# Design review: a nanobody against a Bacteroidota/Chlorobiota aminopeptidase

The starting design was a 116-residue nanobody: QVQLQESGGGLVQAGGSLRLSCVASGRPLSGYHDVWFRQAPGKERKFVAAIMESLIFYAESVKGRFTISRDNAKNTVHLQMNSLKPEDTAVYYCHSGDEETFELYWGKGTQVTVSS

Its target was an aminopeptidase from the Bacteroidota/Chlorobiota group, possibly a single domain of it: MGSVPENFTYKGKTYTPKTFAASLGIDPGDYISFTSYTHHPFYSSFVLEIPDNWSNGSFINVPIEDLVAIAENAVENGYSVAWDGDVSEKTFSARKGIAVLPANDRGEEVWEKPGEEVSATQELRQQTFESFSTTDDHLMHITGVAKDQNGTHYFYIKNSWGEISPYDGYLYMSEPYFRLKTVSIMVHKDAVPENVKKKLGWNL

A model of the two together, with the target as the first chain:
């Protein structure tokens, strides 16, 4: 493996793993990438087959429920999450600050009030990845969790790390959107929930 | 120029209530998402609640205790804070984003202190 394979954004600045470690005085080996696809065994590492993984970086594969739980646990415990995913849906709008997957075409109502969303199952997630309906095309920074007035869970996303971007505002990404359109996440190893650590065989 | 002015902060006993207001001037009310953030001493600014038209979001730590609302006629956003706890102590900031231009505006903040 030659040069450092990929940039990421954390708290408003763009980093390589080496420059991130230097800026914080920490070991870059403390950060773990996770994904969720069924063409590889869960709770194992593999090289994810996406165009932006041109350096053949390794990702830990987990079921979609664990991917959500890792992201939630991270932000709830004061860690941020580097998110890599697809922002091509018509109902992803940086202008409106909302990313959702409506179950039916709701026109402009999608921006005005909560509504029913697609059931974003592991199987649907796999289908959209394999058909190229889901691709990695944007990196963002999840910094919190929220719920709408109906109790639907959202991830709270704020500005990219120092990059100029049309998404340079605040965005609420629904859990169904996260489940379907997330390609991968990167978190500090201590942000991983204990039950997931056990399944990975990490020293408890 | 758009300006945001918070009011309603203060000192309150645990279990008490406060109502924050944020008056926006220099802009039409529609076409903005409005947010309350808070920042405890020595900590990062954290999301509290947001309102976009009739979409409303709450941080998990305040859901059921805090209510965000908007009075479009007065170009004012409110945060009703009930069942206050010492961990709610922070400077509360009103934040507004223009959905058309992506311009972001911040108020100067109002202090909320919850004593035990």
């Amino acid at each position: 493996m030659g040069s450092v394979p990929e940039n990421f954004t954390y708290k408003g600045k763009t980093y390589t793993p080496k420059t991130f470690a230097a800026s914080l005085g920490i070991d870059p080996g403390d950060y773990i990438s996770f994904t969720s696809y069924t063409h590889h065994p869960f709770y194992s590492s593999f090289v994810l087959e996406i165009p932006d993984n041109w350096s053949n970086g390794s990702f830990i594969n987990v079921p979609i429920e664990d991917l959500v739980a890792i992201a939630e646990n991270a932000v709830e415990n004061g860690y941020s999450v580097a998110w890599d995913g697809d922002v091509s849906e018509k109902t992803f709008s940086a202008r409106k600050g909302i990313a959702v997957l409506p179950a039916n075409d709701r026109g402009e109502e999608v921006w005005e009030k909560p509504g029913e969303e697609v059931s974003a199952t592991q199987e649907l997630r796999q289908q959209t990845f394999e058909s190229f309906s889901t691709t990695d095309d944007h990196l963002m920074h999840i910094t919190g969790v929220a719920k709408d007035q109906n109790g639907t869970h959202y991830f709270y996303i704020k500005n990219s790390w120092g990059e100029i971007s049309p998404y340079d505002g605040y965005l609420y990404m629904s859990e169904p959107y996260f489940r379907l359109k997330t390609v991968s996440i990167m978190v500090h190893k201590d942000a991983v929930p204990e039950n997931v650590k056990k399944k990975l065989g990490w020293n408890l | 120029q758009v300006q945001l002015q918070e009011s309603g902060g203060g000192l309150v006993q645990a279990g008490g209530s406060l109502r924050l207001s944020c008056v926006a001037s220099g802009r039409p009310l529609s076409g903005y998402h409005d947010v309350w953030f808070r920042q405890a001493p020595g900590k990062e600014r954290k999301f509290v609640a947001a309102i976009m038209e009739s979409l409303i979001f709450y941080a998990e730590s305040v859901k059921g205790r805090f209510t965000i609302s908007r009075d479009n006629a007065k170009n004012t956003v409110h945060l009703q804070m009930n069942s206050l706890k010492p961990e709610d102590t922070a400077v509360y900031y009103c934040h507004s984003g223009d959905e058309e231009t992506f311009e972001l505006y911040w108020g100067k903040g109002t202090q909320v202190t919850v004593s035990s």

Every structure and binding outcome here was computed, and nothing was measured. Numbering is sequential along each chain and follows no antibody scheme.

The nanobody sat mainly on its CDR2, whose backbone hydrogen-bonded to target E112, K147 and Q149. Binder M52, L55 and F57 covered a surface that included target I98, P114, Y154 and Y172. Framework F37 and F47 lay against target tyrosines, while CDR3 reached target R95 and K96.

## 1. S54->K, F57->M, A59->L and H95->I

In the starting binder, S54 hydrogen-bonded to target E112 and Q149, and F57 rested on target D148, Y154 and Y172. A59 grazed target V145 and A146, and H95 met target Y170. Carrying all four replacements, the binder was predicted to attach less firmly.

The mutant could not be placed reliably on the target, and no single replacement could be blamed. The starting design remained the parent.

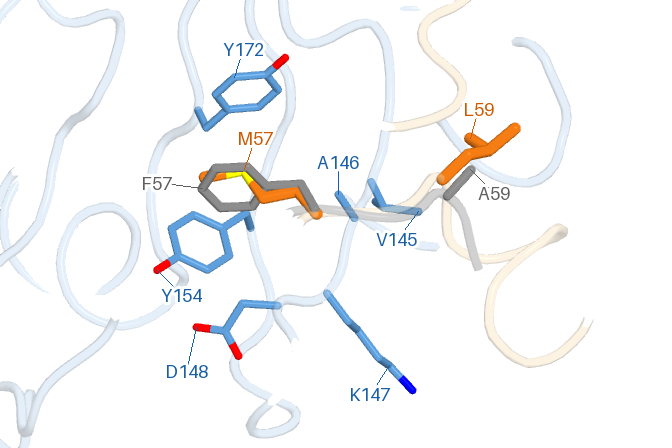
F57->M and A59->L near target V145, A146, D148 and Y172, with old side chains gray, new ones orange and target residues blue. Dashes in these pictures mark polar contacts in a single prediction; the discussion ignores those that don't recur across predictions.

## 2. Y58->P

Binder Y58 shared a backbone hydrogen bond with target K147. In the Y58->P mutant, predicted recognition of the target was poorer than in the parent.

No trustworthy pose emerged, and the replacement was dropped. Proline lacks an amide hydrogen and restricts the backbone, so it probably disturbed this pairing.

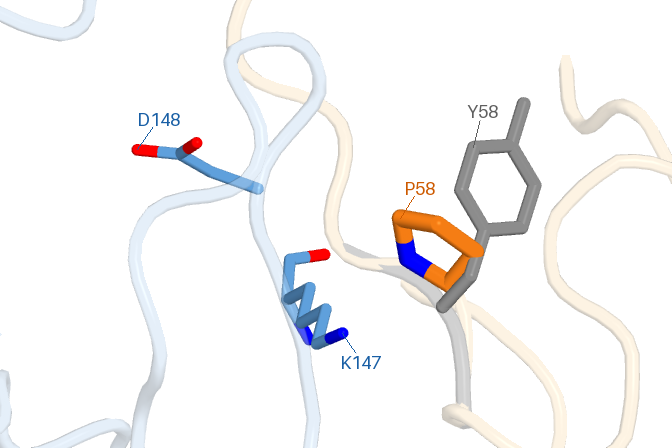
Y58->P laid onto the parent's pose, beside target K147 and D148.

## 3. S54->G, L55->Y, F57->N and F102->Y

Binder S54 and F57 had their starting contacts, L55 lay against target I98 and E112 through P114, and F102 touched target A94 and R95. For these four replacements, the computed binding verdict was unfavorable.

The pose was too uncertain to interpret, and the parent stayed. Losing the ring at binder position 57 was one plausible cause, though it was not isolated.

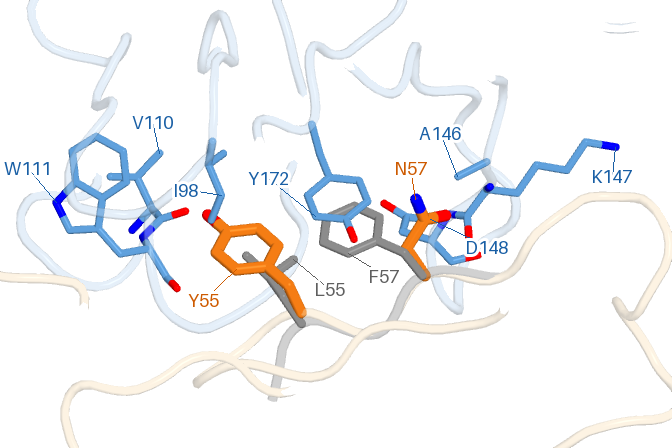
L55->Y and F57->N laid onto the parent's pose, near target I98, W111, D148 and Y172.

## 4. I56->Q

Binder I56 held target Q149 through backbone hydrogen bonds. With I56->Q, the binder was expected to attach more firmly, and this mutant became the parent.

Glutamine kept those bonds and also settled against target Q149. A flexible polar side chain probably suited that neighbor better than a branched hydrocarbon.

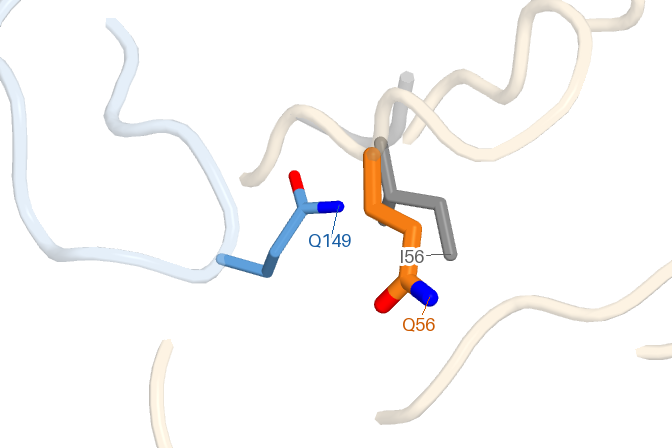
I56->Q beside target Q149.

## 5. S54->E

Binder S54 made backbone hydrogen bonds to target E112 and Q149, and its hydroxyl bonded to the E112 backbone. In the S54->E mutant, modelled recognition improved over the parent, and the replacement was kept.

Glutamate preserved the backbone bonds and traded the hydroxyl bond for contact with target K113. Elsewhere, binder E99 stopped resting on target R95. An acid beside a lysine may have helped, although no salt bridge appeared.

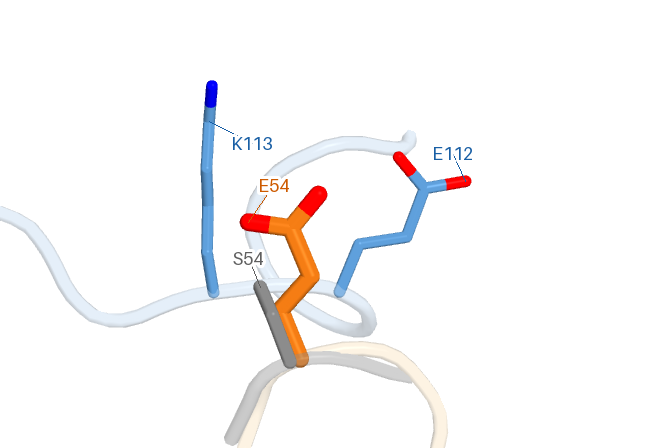
S54->E beside target E112 and K113.

## 6. M52->L and F57->Y

Binder M52 and F57 both touched target I98 and Y172, and F57 also met target D148 and Y154. The predicted verdict on this pair was strongly unfavorable, and neither was kept.

L52 lost target Y172, while Y57 lost target I98. This patch may have been too snug for a new branch or hydroxyl, but the two effects could not be separated.

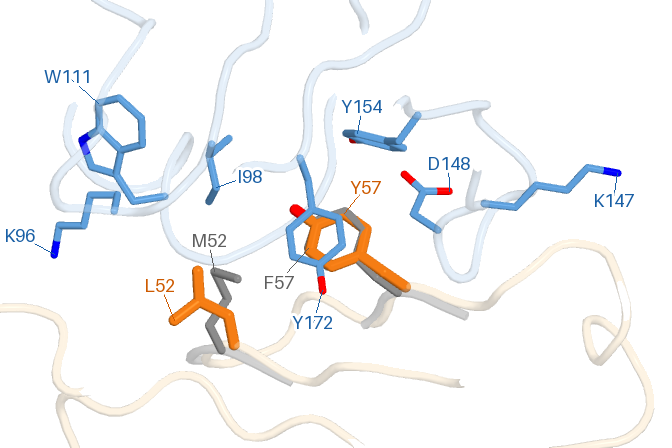
M52->L and F57->Y among target I98, D148, Y154 and Y172.

## 7. Q56->Y

Binder Q56 lay against target Q149 and bonded to it through the backbone. Carrying Q56->Y, the binder was predicted to attach far less firmly, so glutamine stayed.

Tyrosine made the same kinds of contact. Binder H33 lost target Y167, and binder F37 gained target Y156. The bulky ring may have shifted the fit, but the contacts did not explain so large a loss.

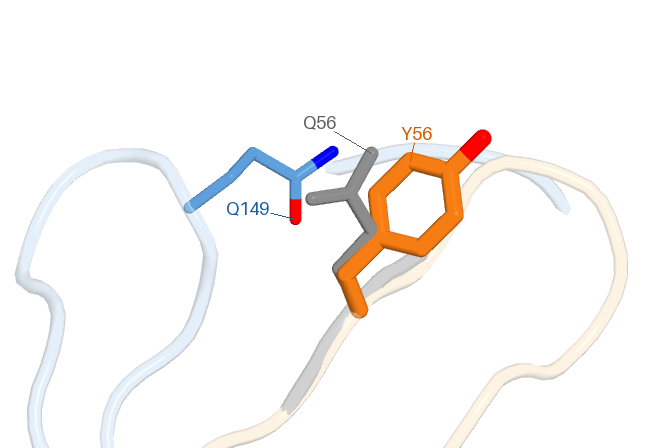
Q56->Y beside target Q149.

## 8. Y58->S

Binder Y58 still paired with target K147 through its backbone. In the Y58->S mutant, computed recognition was poorer than in the parent, which was retained.

The hydrogen bond survived, so the contacts offered no explanation. Serine may have supported an extended backbone less well than tyrosine.

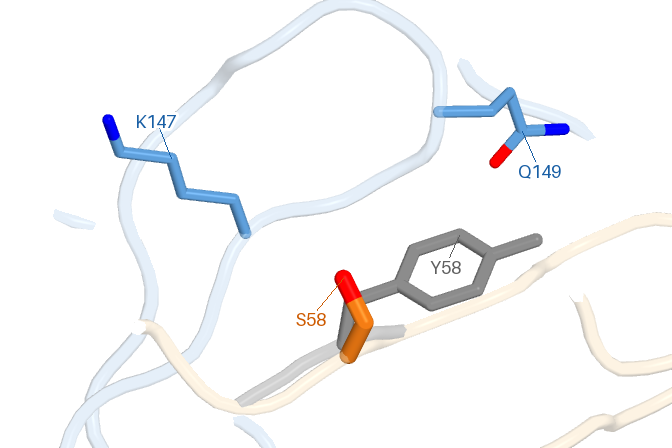
Y58->S near target K147 and Q149.

## 9. E100->Y

Binder E100, initially salt-bridged to target R95, only brushed it in the parent. For E100->Y, the modelled verdict was about neutral, and the parent stayed.

Tyrosine likewise only skimmed target R95, while binder E99 gained contact with target K96. Position 100 apparently contributed little in this pose.

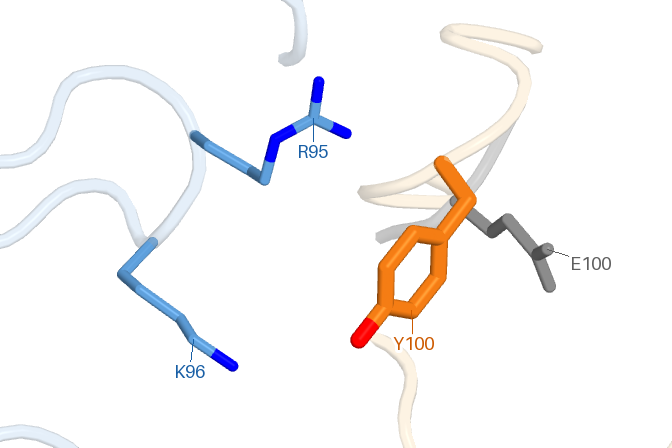
E100->Y near target R95 and K96.

## 10. H33->P and L55->R

Binder H33, in CDR1, touched target Y167, and L55 nestled against target I98 and W111 through P114. With both replacements, the binder was expected to attach about as firmly as the parent, and neither was carried forward.

R55 added hydrogen bonds to target Y154 and the backbone of V110 and K113, but approached the like charge of target R106. P33 left target Y167, and binder M52 exchanged target Y172 for K96. Gains and losses may have cancelled.

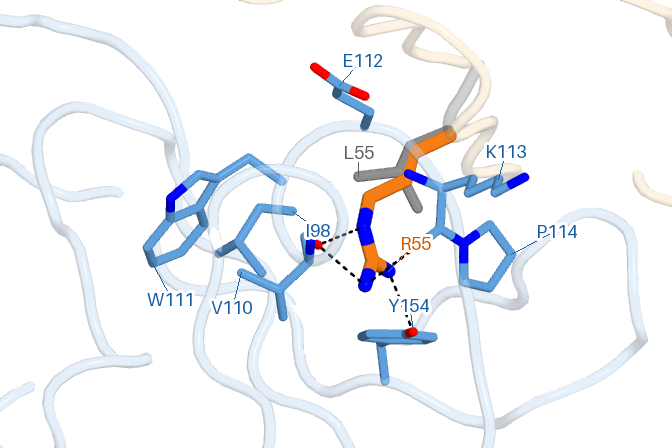
L55->R among target I98, V110, K113, P114 and Y154.

## 11. E53->R

Binder E53 rested against target E112. In the E53->R mutant, predicted recognition improved, making it the new parent.

Arginine touched the same residue, so exchanging a negative charge for a positive one beside that acid was the likely benefit. Binder H33 also gained a hydrogen bond to target Y172, while binder E99 lost its salt bridge to target K96.

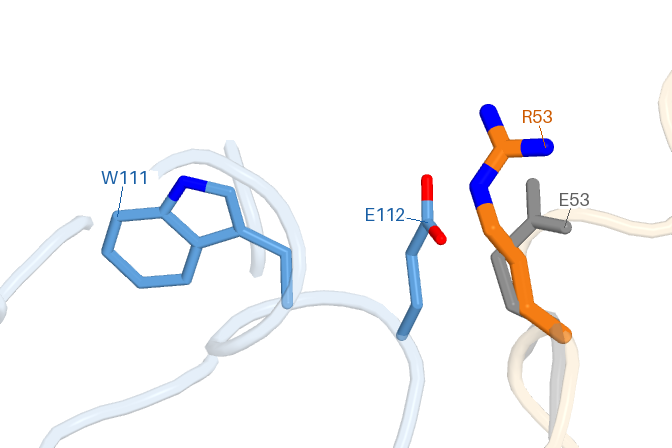
E53->R beside target W111 and E112.

## 12. L55->F and Y58->V

Binder L55 contacted target I98 and E112 through P114, and Y58 paired with target K147. The computed verdict on the two replacements was favorable, and both were kept.

F55 reached target W111 but lost the backbone bond to E112, while V58 maintained its pairing. Binder R53 gained hydrogen bonds to target Y167 and the backbone of K96 and W111. The ring plausibly filled its site better, and valine suits extended backbones, but neither was tested alone.

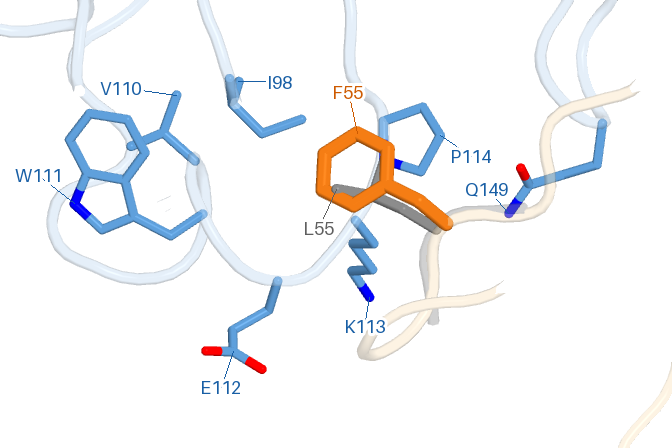
L55->F among target I98, W111, E112, K113 and P114.

## 13. F55->Y, V58->Y, E99->M and F102->G

Binder F55 and V58 sat as just described. E99 touched target P166 and hydrogen-bonded to Y167, and F102 lay on target R95 and I164 through P166. Carrying these four replacements, the binder was predicted to attach more firmly, and it became the parent.

Y55 kept the ring's contacts, hydrogen-bonded to the backbone of target V110 and K113, and regained the backbone bond to E112. Y58 still paired with target K147, M99 lay against target K96 and Y167, and G102 made little contact. Binder H33 and F37 gained target Y170, while binder R53 and E60 lost bonds to target Y167 and V145, respectively. The Y55 hydroxyl was a plausible contributor, but the credit belonged to the set.

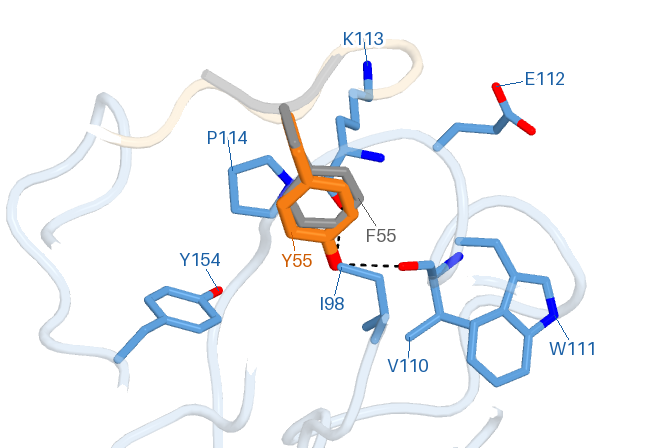
F55->Y among target I98, V110, W111, E112 and K113.

## 14. F57->W

Binder F57 rested on target D148, Y154 and Y172. In the F57->W mutant, modelled recognition was poorer than in the parent, so phenylalanine stayed.

Tryptophan added target I98, but binder M52 lost target G97 and Y172, and binder F37 lost target Y170. The larger ring probably displaced its neighbors at a site well fitted to phenylalanine.

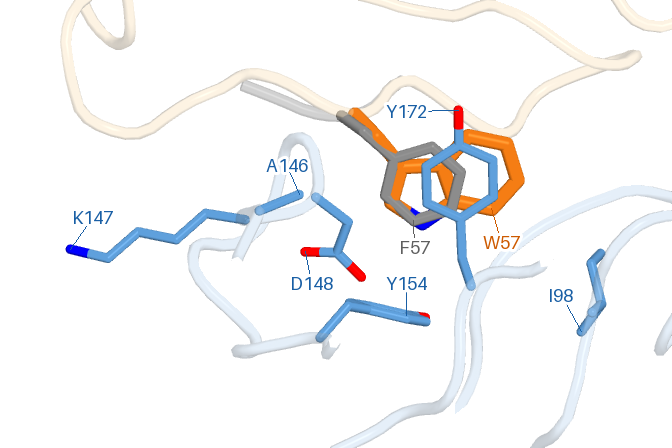
F57->W among target I98, D148, Y154 and Y172.

## 15. Y58->E

The restored binder Y58 hydrogen-bonded to the backbone of target K147. For Y58->E, the predicted verdict was unfavorable, and the parent was retained.

The bond persisted, again leaving no explanation in the contacts. Like serine and proline, glutamate may have suited an extended strand less well than tyrosine or valine.

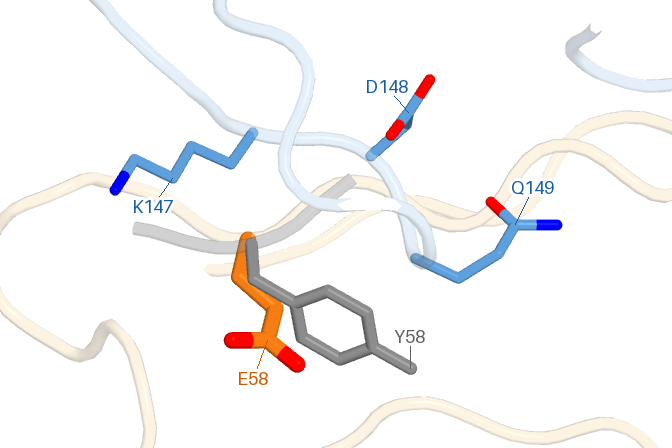
Y58->E near target K147, D148 and Q149.

## The best design and what the predictions favored

Mutant 13 was the best overall: QVQLQESGGGLVQAGGSLRLSCVASGRPLSGYHDVWFRQAPGKERKFVAAIMREYQFYAESVKGRFTISRDNAKNTVHLQMNSLKPEDTAVYYCHSGDMETGELYWGKGTQVTVSS

It differed from the start by E53->R, S54->E, L55->Y, I56->Q, E99->M and F102->G. Its predicted binding was far better, and its interface was modelled with confidence.

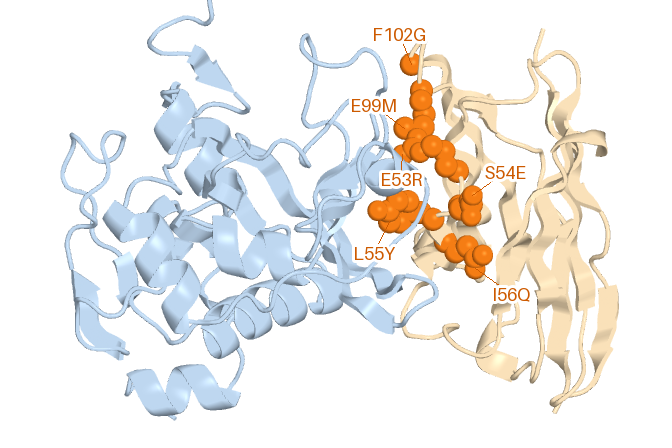
The final complex, with the target pale blue, the binder pale orange and side chains that differ from the start as orange spheres.

The predictions favored an interface carried by CDR2, with its backbone paired to target E112, K147 and Q149. Single replacements supported arginine at binder position 53 beside target E112, glutamate at 54 beside target K113, and glutamine at 56 against target Q149. An aromatic ring at binder position 55, methionine at 99 and glycine at 102 were favored only in combinations, and Y55 also appeared in a losing set. Binder H33, F37 and F47 covered the surrounding target tyrosines.

The predictions also favored keeping binder M52 and F57 together over target Y172. Every mutant that changed F57 fared worse, although only tryptophan was tested alone. The other binder choices to avoid were tyrosine at 56 and proline, serine or glutamate at 58, where a strand-favoring side chain appeared to serve best.